Scientist: I have an antibody Fv against the yeast-type small nuclear ribonucleoprotein G, a core protein of the splicing machinery. The site is awkward. Basic and acidic side chains sit close together, so a charge that suits one neighbour may repel the next, and a glycine-rich stretch offers mostly backbone. What should a binder put there?
Target sequence: MAPAQPELKKYLDKRLFVQLNGSRQVVGVLRGYDVFLNIVLDEAFEEKDGGQKVPLGMVAIRGNSVVMLEALERIGGDDRR
Starting binder, heavy chain (HC) and light chain (LC): VH: QVQLQQSDAELVKPGASVKISCKASGYTFTRNYMHWAKQKPEQGLEWIGYIEVKEGTAKYNEKFKGKATLTADKSSSTAYMQLNSLTSEDSAVYFCKRNDLPHWGQGTTLTVSS VL: DIQMTQSPASLSVSVGETVTITCRASENVGRYLAWYQQKQGKSPQLLVYAIYLLEDGVPSRFSGSGSGTQYSLKINSLQSEDFGSYYCQHYYHLPLTFGGGTRLEIK

Predicted structure:
Amino acid sequence: MAPAQPELKKYLDKRLFVQLNGSRQVVGVLRGYDVFLNIVLDEAFEEKDGGQKVPLGMVAIRGNSVVMLEALERIGGDDRR
Amino acid sequence: QVQLQQSDAELVKPGASVKISCKASGYTFTRNYMHWAKQKPEQGLEWIGYIEVKEGTAKYNEKFKGKATLTADKSSSTAYMQLNSLTSEDSAVYFCKRNDLPHWGQGTTLTVSS
Amino acid sequence: DIQMTQSPASLSVSVGETVTITCRASENVGRYLAWYQQKQGKSPQLLVYAIYLLEDGVPSRFSGSGSGTQYSLKINSLQSEDFGSYYCQHYYHLPLTFGGGTRLEIK
Repeated sequence: MAPAQPELKKYLDKRLFVQLNGSRQVVGVLRGYDVFLNIVLDEAFEEKDGGQKVPLGMVAIRGNSVVMLEALERIGGDDRR
Repeated sequence: QVQLQQSDAELVKPGASVKISCKASGYTFTRNYMHWAKQKPEQGLEWIGYIEVKEGTAKYNEKFKGKATLTADKSSSTAYMQLNSLTSEDSAVYFCKRNDLPHWGQGTTLTVSS
Repeated sequence: DIQMTQSPASLSVSVGETVTITCRASENVGRYLAWYQQKQGKSPQLLVYAIYLLEDGVPSRFSGSGSGTQYSLKINSLQSEDFGSYYCQHYYHLPLTFGGGTRLEIK
């Protein structure tokens, strides 16, 4: 259905940076996602100003709260152009 | 807990081949890449290549094309690296590692001696 | 290929001192820059990724910084368990390459 699913599928078990509404930033390991960009992160933490980490454990993030996703790991030659 | 258990140290003669194994546990083997690196004693690390386990597709550092062959066995969650036509320059510790931000295997020492 | 030039090659320092190790990339690697610690006879251990993000369990006396082609690892208040070898690595383009390493010895 959504073309974005194949891209997120490549990042399962990989670390992501997630920019949320309200200038919140979360880092975690992608465990699941759906076509609406609802995502489940594990080993997650919120990055606060000054580099402070607030542990979140396993969290679900609503797709409508996501401003931007960035992979913190790269895979394959295609992702490294 | 992610663990990568590599096969035991090898002592081999020049011209031979060796196959080093890396058994993975604690994660979904088929969703991940297995990378391999070489380290000579008291020297730096060199990236050899990776295998995309799901597809069985490997990419190699040009320096190691023809020297190394990477494979994976999904049923045993084990990655393999074969090194051919061994010379003393191949004597090193070889590591498997998961993805770009790795958990590393413990290393496999290869000694090529005449 | 992206070349990683790491300095110094070796360093002798006392416990409690502050150490800075630098790494220069032959081209911009974005945020895809990691630092590893390796104890003699052991596998490398990830310290820092994405230039400045500490791996879980790494003491806060370690910090990474840099931009463009110049990157640094800083160790504040060095502890005896910090001696060993340190490597930078980019994970931007293939082939992945490592710096030549820095051997950190306790004076």

Colleague: Let's work through the mutations one trial at a time, comparing each with the running best. The structures and the binding outcomes are all calculated; nothing here was measured. Residues are numbered sequentially along each chain.

Scientist: Then choose one label for HC Leu101→Tyr + LC His93→Gln: beneficial, detrimental, or neutral.

Colleague: Detrimental, by a wide predicted margin, so the start remains the running best. There, HC Leu101 in CDR-H3 packs against target Glu73, and LC His93 in CDR-L3 against target Arg81. The variant has no reliable modelled pose, so its contacts can't explain the loss or divide the blame.

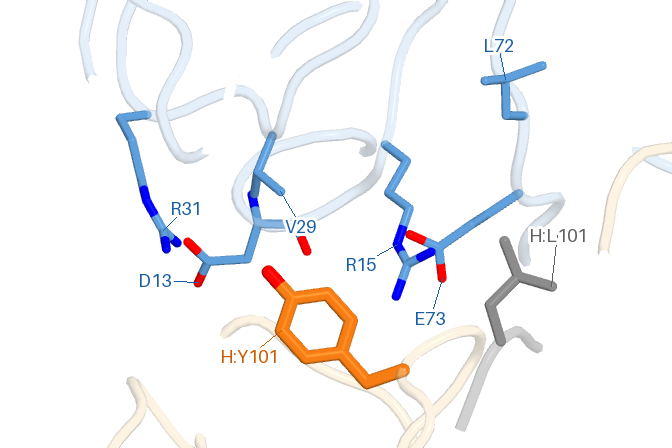
HC Leu101→Tyr laid onto the earlier design's pose, with the old side chain in gray, the new one in orange, and target residues including Arg15, Leu72 and Glu73 in blue. Only one of the repeated predictions is pictured each time, with dashes for its possible hydrogen bonds; the text goes by what most predictions agree on, which may be fewer bonds.

Scientist: Is HC Asn32→Asp + LC Tyr52→Phe predicted to make this a weaker binder of the target?

Colleague: Yes, a weaker binder is predicted, and the running best stays. HC Asn32, in CDR-H1, hydrogen-bonds to target Asp13. An acid there would face another acid, so repulsion is a plausible reason. LC Tyr52, in CDR-L2, makes only marginal contact with target Glu47 at this stage. The variant's pose is too uncertain to say more.

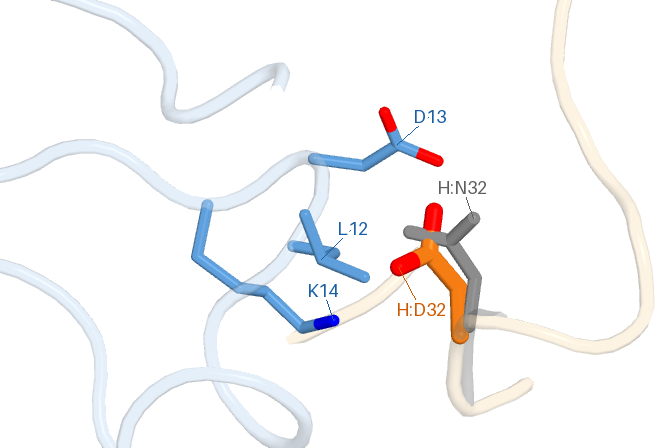
HC Asn32→Asp laid onto the earlier design's pose, near target Leu12, Asp13 and Lys14.

Scientist: After HC Lys54→Glu + LC Tyr92→Trp, is the binder predicted to attach to the target better than before?

Colleague: Yes, far better in the prediction, and this becomes the running best. HC Lys54, in CDR-H2, sat near target Lys9, like charge beside like; Glu54 makes no steady contact but removes that clash. In CDR-L3, Trp92 keeps the backbone hydrogen bond to target Arg74 and shifts its packing from Arg74 to Arg80. Elsewhere, HC Asp100 gains a salt bridge with Arg74. Relieved repulsion may help, but the pair can't be separated.

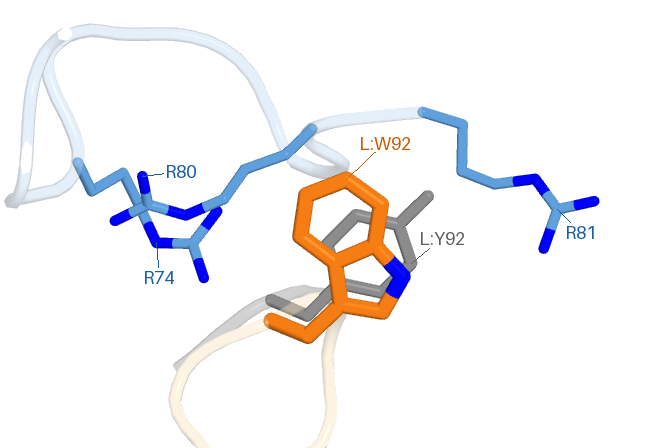
LC Tyr92→Trp beside target Arg74, Arg80 and Arg81.

Scientist: With LC Tyr49→Asp + LC Tyr52→Asn, is predicted binding tightened or loosened?

Colleague: Loosened, and severely, according to the model; the running best is unchanged. LC Tyr49, a framework residue, packs on target Arg15, while Tyr52 now both packs on and hydrogen-bonds to target Glu47. Asp might seem a good partner for Arg15, but no dependable pose emerges. Losing two aromatic surfaces at once may be the problem.

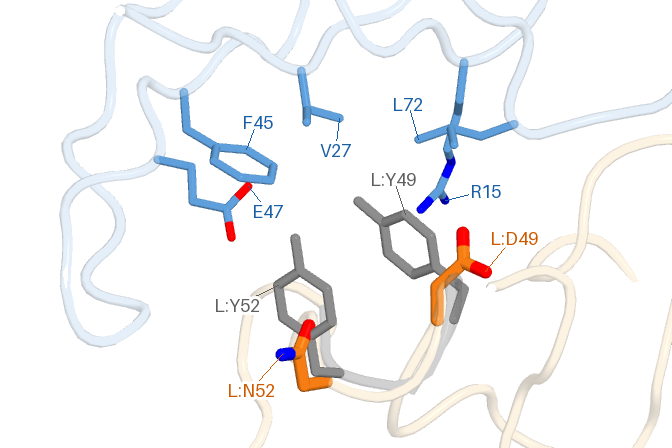
LC Tyr49→Asp and Tyr52→Asn laid onto the earlier design's pose, near target Arg15, Phe45 and Glu47.

Scientist: Is LC Trp92→Leu + LC Leu94→Asp an improvement or a regression over the running best?

Colleague: A regression is predicted, so neither mutation is kept. Leu92 still packs on target Arg80 but loses the backbone hydrogen bond to Arg74. Leu94 had packed on target Arg74 and Asp78. Asp94 gains a salt bridge with Arg74, yet lies close to Asp79, another acid. That mixed charge environment may cancel the gain.

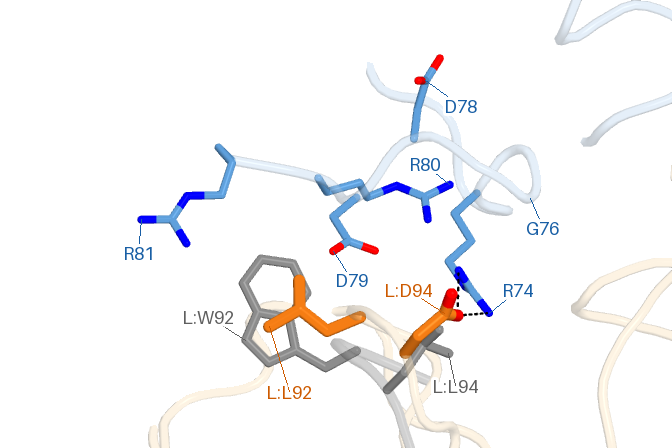
LC Trp92→Leu and Leu94→Asp near target Arg74, Asp78, Asp79 and Arg80.

Scientist: Is LC Tyr32→Phe + LC Leu53→Val worth synthesizing, going by its predicted binding?

Colleague: No, it probably binds much worse, and the running best holds. LC Tyr32, in CDR-L1, hydrogen-bonds to target Glu70 and to the backbone of Ala71, and packs on Leu72 and Arg80. Phe32 retains only the Leu72 packing. Val53, in CDR-L2, still packs on target Phe45 as Leu53 did. The missing hydroxyl at position 32 is therefore the likelier culprit, though not a proven one.

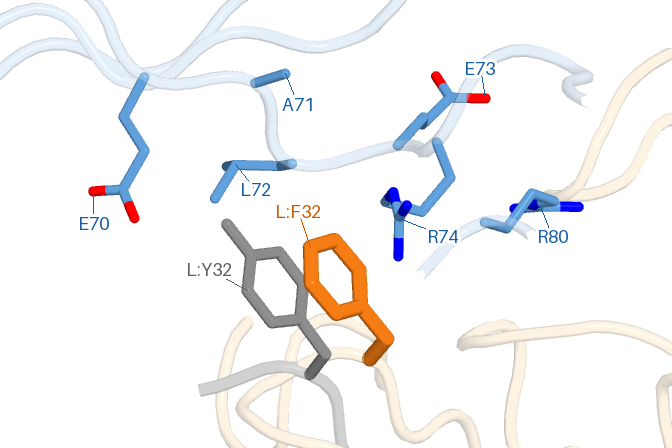
LC Tyr32→Phe among target Glu70, Ala71, Leu72 and Arg80.

Scientist: What if position 32 stays polar? Label LC Tyr32→Gln + LC Leu53→His: beneficial, detrimental, or neutral.

Colleague: Detrimental, again by a large predicted margin, with the running best unchanged. Gln can hydrogen-bond but has no aromatic ring, and His53 puts a more polar group where Leu53 packs on target Phe45. Either could hurt. Without a trustworthy pose, the contacts can't decide.

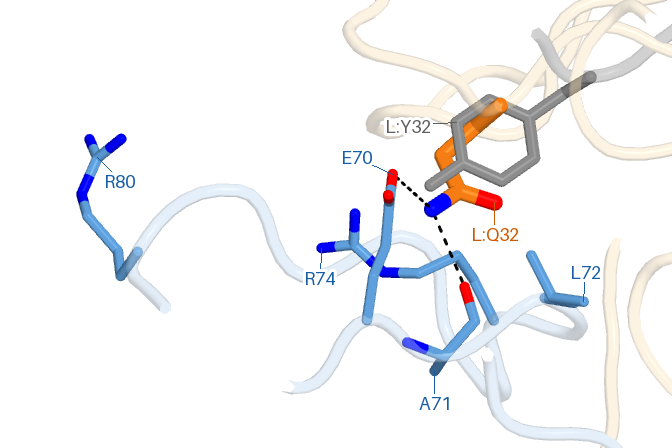
LC Tyr32→Gln near target Glu70, Ala71, Leu72 and Arg80.

Scientist: Would LC Tyr49→Leu + LC Leu94→Gly make it a weaker binder, by prediction?

Colleague: Yes, much weaker by prediction, and the running best stands. Leu49 still packs on target Arg15 and adds Leu72. Gly94 has no side chain to cover target Arg74 and Asp78, and is left with slight contact at Asp79. The whole pose also shifts: HC Asn32 trades target Asp13 for Lys14, and HC Tyr50 leaves Arg74. Lost cover at position 94 may contribute, but the shift blurs the cause.

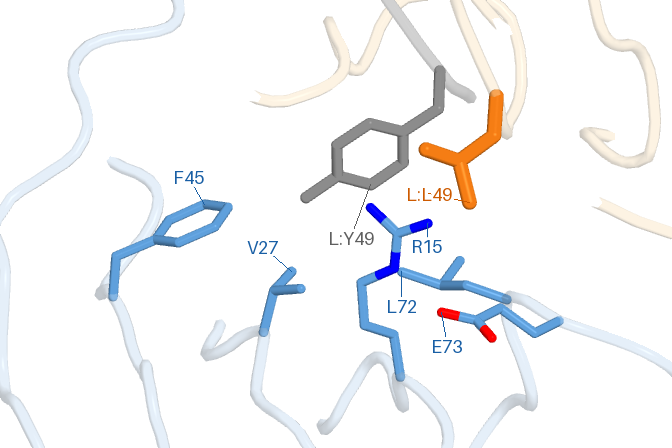
LC Tyr49→Leu near target Arg15, Phe45 and Leu72.

Scientist: And a bigger side chain there? With HC Pro102→Asn + LC Leu94→Phe, is the binder predicted to attach better than before?

Colleague: No, it is predicted to attach far less well, so the running best is kept. HC Pro102, in CDR-H3, packs on target Arg15, and LC Leu94 on Arg74 and Asp78. Phe94 may be too bulky for its place, but the model settles on no clear pose, and Asn102 could share the blame.

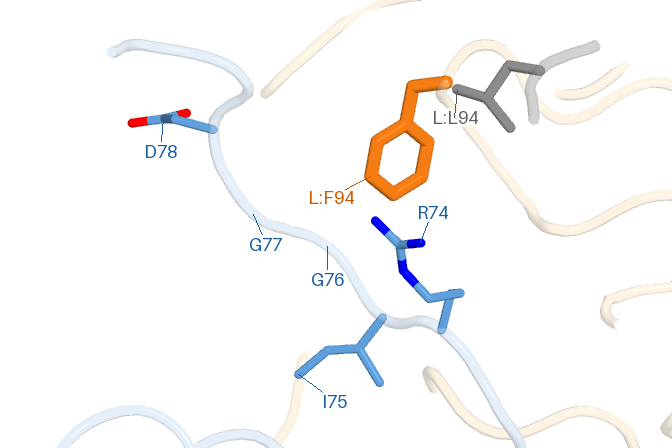
LC Leu94→Phe near target Arg74, Ile75, Gly76, Gly77 and Asp78.

Scientist: With HC Asp100→Gln + HC Pro102→Ser, is predicted binding tightened or loosened?

Colleague: Loosened, the model suggests, and the running best remains. HC Asp100 makes salt bridges with target Arg74 and Arg80 and hydrogen-bonds to the backbone of Arg74. Gln100 keeps that hydrogen bond, but being neutral it can't form the salt bridges. Ser102 also loses the packing on target Arg15. The missing charge is a reasonable explanation, though both changes cost contacts.

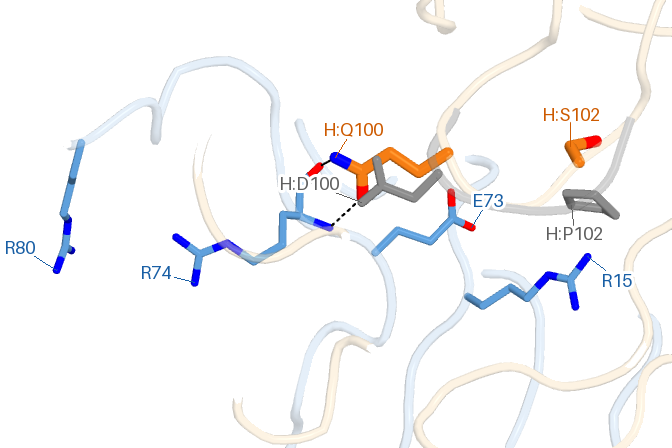
HC Asp100→Gln and Pro102→Ser near target Arg15, Glu73, Arg74 and Arg80.

Scientist: Is HC Pro102→Arg + LC Tyr91→Asp an improvement or a regression?

Colleague: An improvement is predicted, and this pair becomes the running best. LC Tyr91, in CDR-L3, offered a backbone hydrogen bond to target Arg80. Asp91 keeps it, adds one to Arg74, and forms salt bridges with both arginines. Arg102 still packs on target Arg15 despite the like charge. Not everything is gained, since HC Asn32 loses its hydrogen bond to Asp13. The new acid between two arginines is the likeliest source of the benefit, though the pair wasn't split.

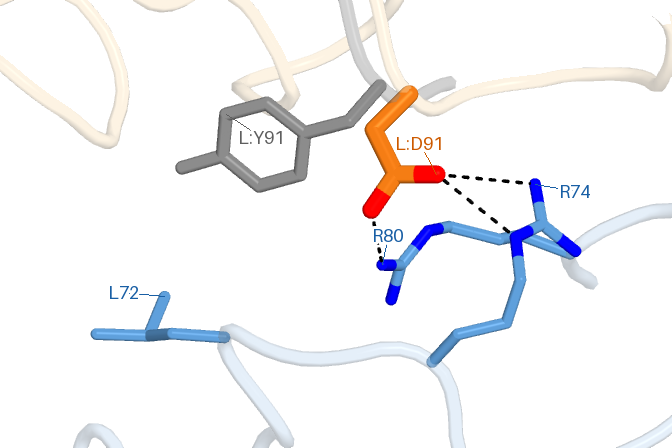
LC Tyr91→Asp near target Leu72, Arg74 and Arg80.

Scientist: Is HC Arg31→Gly + LC Tyr49→Phe worth synthesizing, going by its predicted binding?

Colleague: No, it probably binds far worse; the running best stays. HC Arg31, in CDR-H1, has a salt bridge with target Asp13, packing on Leu12 and Asp13, and a backbone hydrogen bond to Lys14. Gly31 holds none of these steadily. Phe49 packs on target Arg15 and Leu72 just as Tyr49 does, so the lost arginine looks the more likely cause.

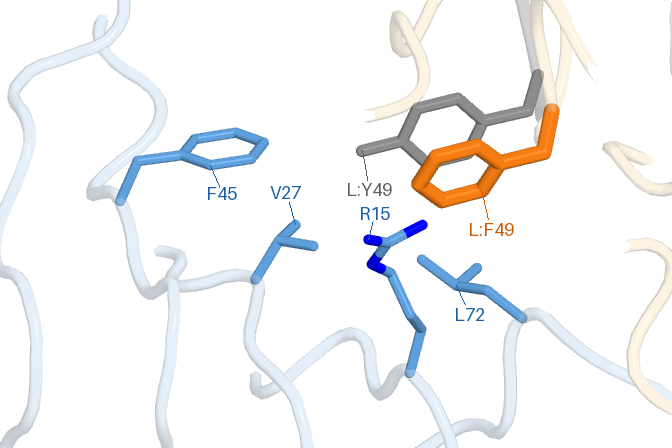
LC Tyr49→Phe near target Arg15, Val27, Phe45 and Leu72.

Scientist: Choose a label for HC Asp100→Thr + LC Leu94→Trp: beneficial, detrimental, or neutral.

Colleague: Detrimental, with a large predicted loss, and no change to the running best. HC Asp100 now has only slight contact with target Glu73, and Thr100 does little more. LC Leu94 packs on target Arg74 and Asp78 and pairs backbone to backbone with Asp78. Trp94 gives that up for weak contact with Ile75, Gly76 and Gly77. Its bulk may be the trouble.

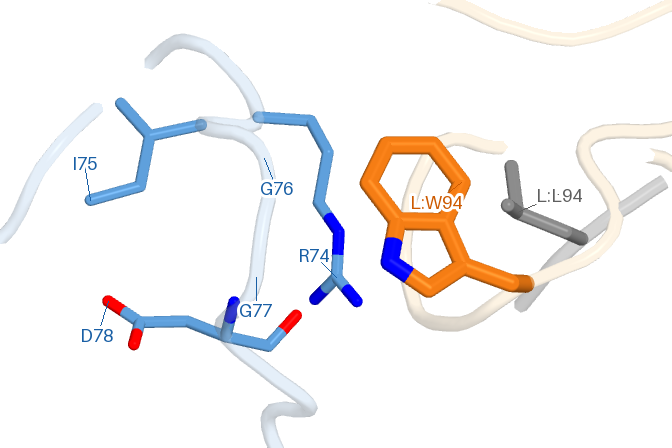
LC Leu94→Trp near target Arg74, Ile75, Gly76, Gly77 and Asp78.

Scientist: Is HC Tyr33→Thr + LC Asp91→Arg predicted to make it a weaker binder?

Colleague: Yes, far weaker in the prediction, so the running best is retained. HC Tyr33, in CDR-H1, packs on target Ile75 and hydrogen-bonds to the backbone of Ile75 and Gly76; Thr33 only grazes Ile75. Arg91 replaces an acid that was bridging target Arg74 and Arg80, so it would probably be repelled by them. Both losses look costly, and the trial doesn't rank them.

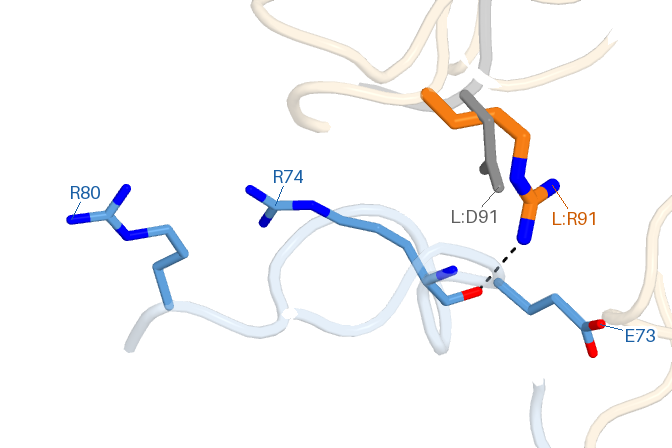
LC Asp91→Arg near target Glu73, Arg74 and Arg80.

Scientist: After HC Asn99→Val + HC Asp100→Leu, is the binder predicted to attach better?

Colleague: No, much less well by prediction, and the running best is unchanged. HC Asn99, in CDR-H3, hydrogen-bonds to the backbone of target Arg74, which Val's side chain can't do. Asp100 touches Glu73 only lightly. The lost hydrogen bond is a fair suspect, but the variant's pose is unreliable.

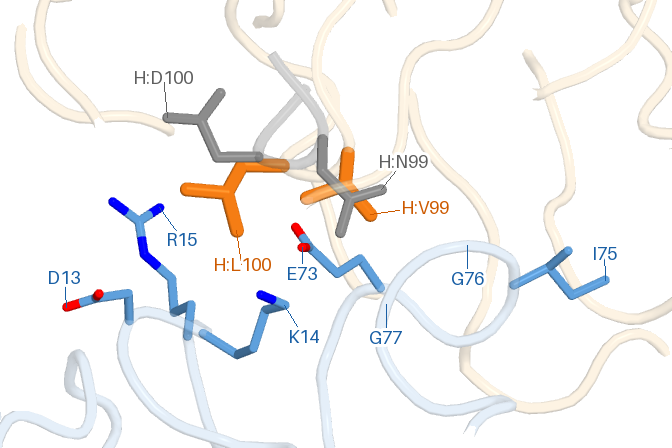
HC Asn99→Val and Asp100→Leu near target Lys14, Glu73, Ile75 and Gly76.

Scientist: With HC Arg31→Val + HC Arg102→Lys, is predicted binding tightened or loosened?

Colleague: Loosened, by the model's estimate, and the running best stays in place. Val31 has no charge for target Asp13 and keeps only faint contacts around it. Lys102 retains the positive charge but no longer packs firmly on target Arg15. HC Asn32 regains its hydrogen bond to Asp13, evidently without making up the difference. The lost salt bridge is a likely factor.

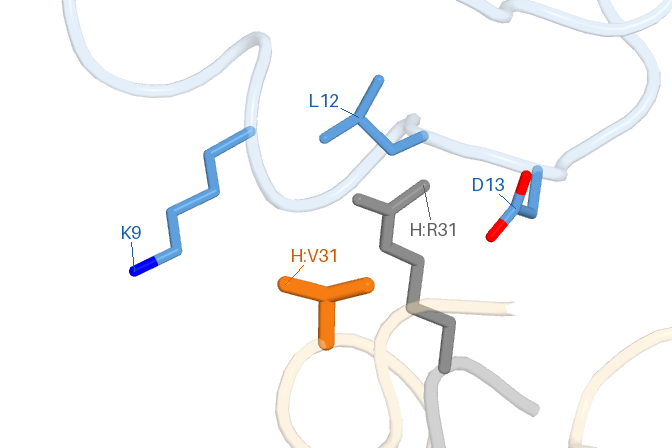
HC Arg31→Val near target Lys9, Leu12 and Asp13.

Scientist: So which design ends up best overall?

Colleague: The one carrying HC Lys54→Glu, HC Pro102→Arg, LC Tyr91→Asp and LC Tyr92→Trp, predicted to bind far better than the start.
Best design, HC and LC: VH: QVQLQQSDAELVKPGASVKISCKASGYTFTRNYMHWAKQKPEQGLEWIGYIEVEEGTAKYNEKFKGKATLTADKSSSTAYMQLNSLTSEDSAVYFCKRNDLRHWGQGTTLTVSS VL: DIQMTQSPASLSVSVGETVTITCRASENVGRYLAWYQQKQGKSPQLLVYAIYLLEDGVPSRFSGSGSGTQYSLKINSLQSEDFGSYYCQHDWHLPLTFGGGTRLEIK

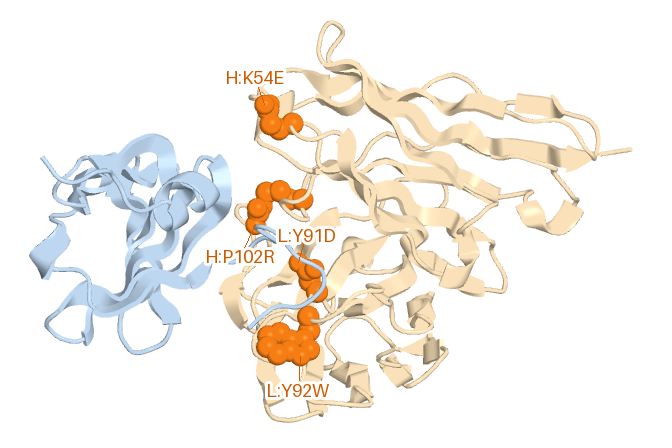
The whole final complex, with the target in pale blue, the binder in pale orange, and the side chains that differ from the start as orange spheres.

Scientist: What does this target want from a binder, then?

Colleague: The predictions favor matching each charge locally. Around target Arg74 and Arg80, they favor an acid at LC 91, with Trp at LC 92 packing on Arg80. Near target Asp13, they favor Arg at HC 31; both replacements there come out worse, though each has a partner mutation. Near target Lys9, avoiding a lysine at HC 54 seems sensible, but that change was never tested alone.

For the glycine-rich stretch and its neighbours, they favor side chains that reach backbone, namely Tyr at HC 33 and Asn at HC 99. LC Tyr32 seems to need both ring and hydroxyl, since Phe and Gln each appear in losing pairs. LC 94 seems to want a mid-sized greasy side chain: Asp, Gly, Phe and Trp all sit in losing pairs. Keeping Tyr at LC 49 is the cautious choice, although Leu and Phe preserve its packing, so the reason is unclear. At HC 102, Arg is in the best design despite facing target Arg15, so like charges nearby aren't always prohibitive.

What to avoid, then, is an acid beside target Asp13 or Asp79, a base beside Arg74 and Arg80, and the loss of a side chain that already satisfies a charge or the backbone. All of these mutations were tried in pairs, so treat the lessons as leads to test singly.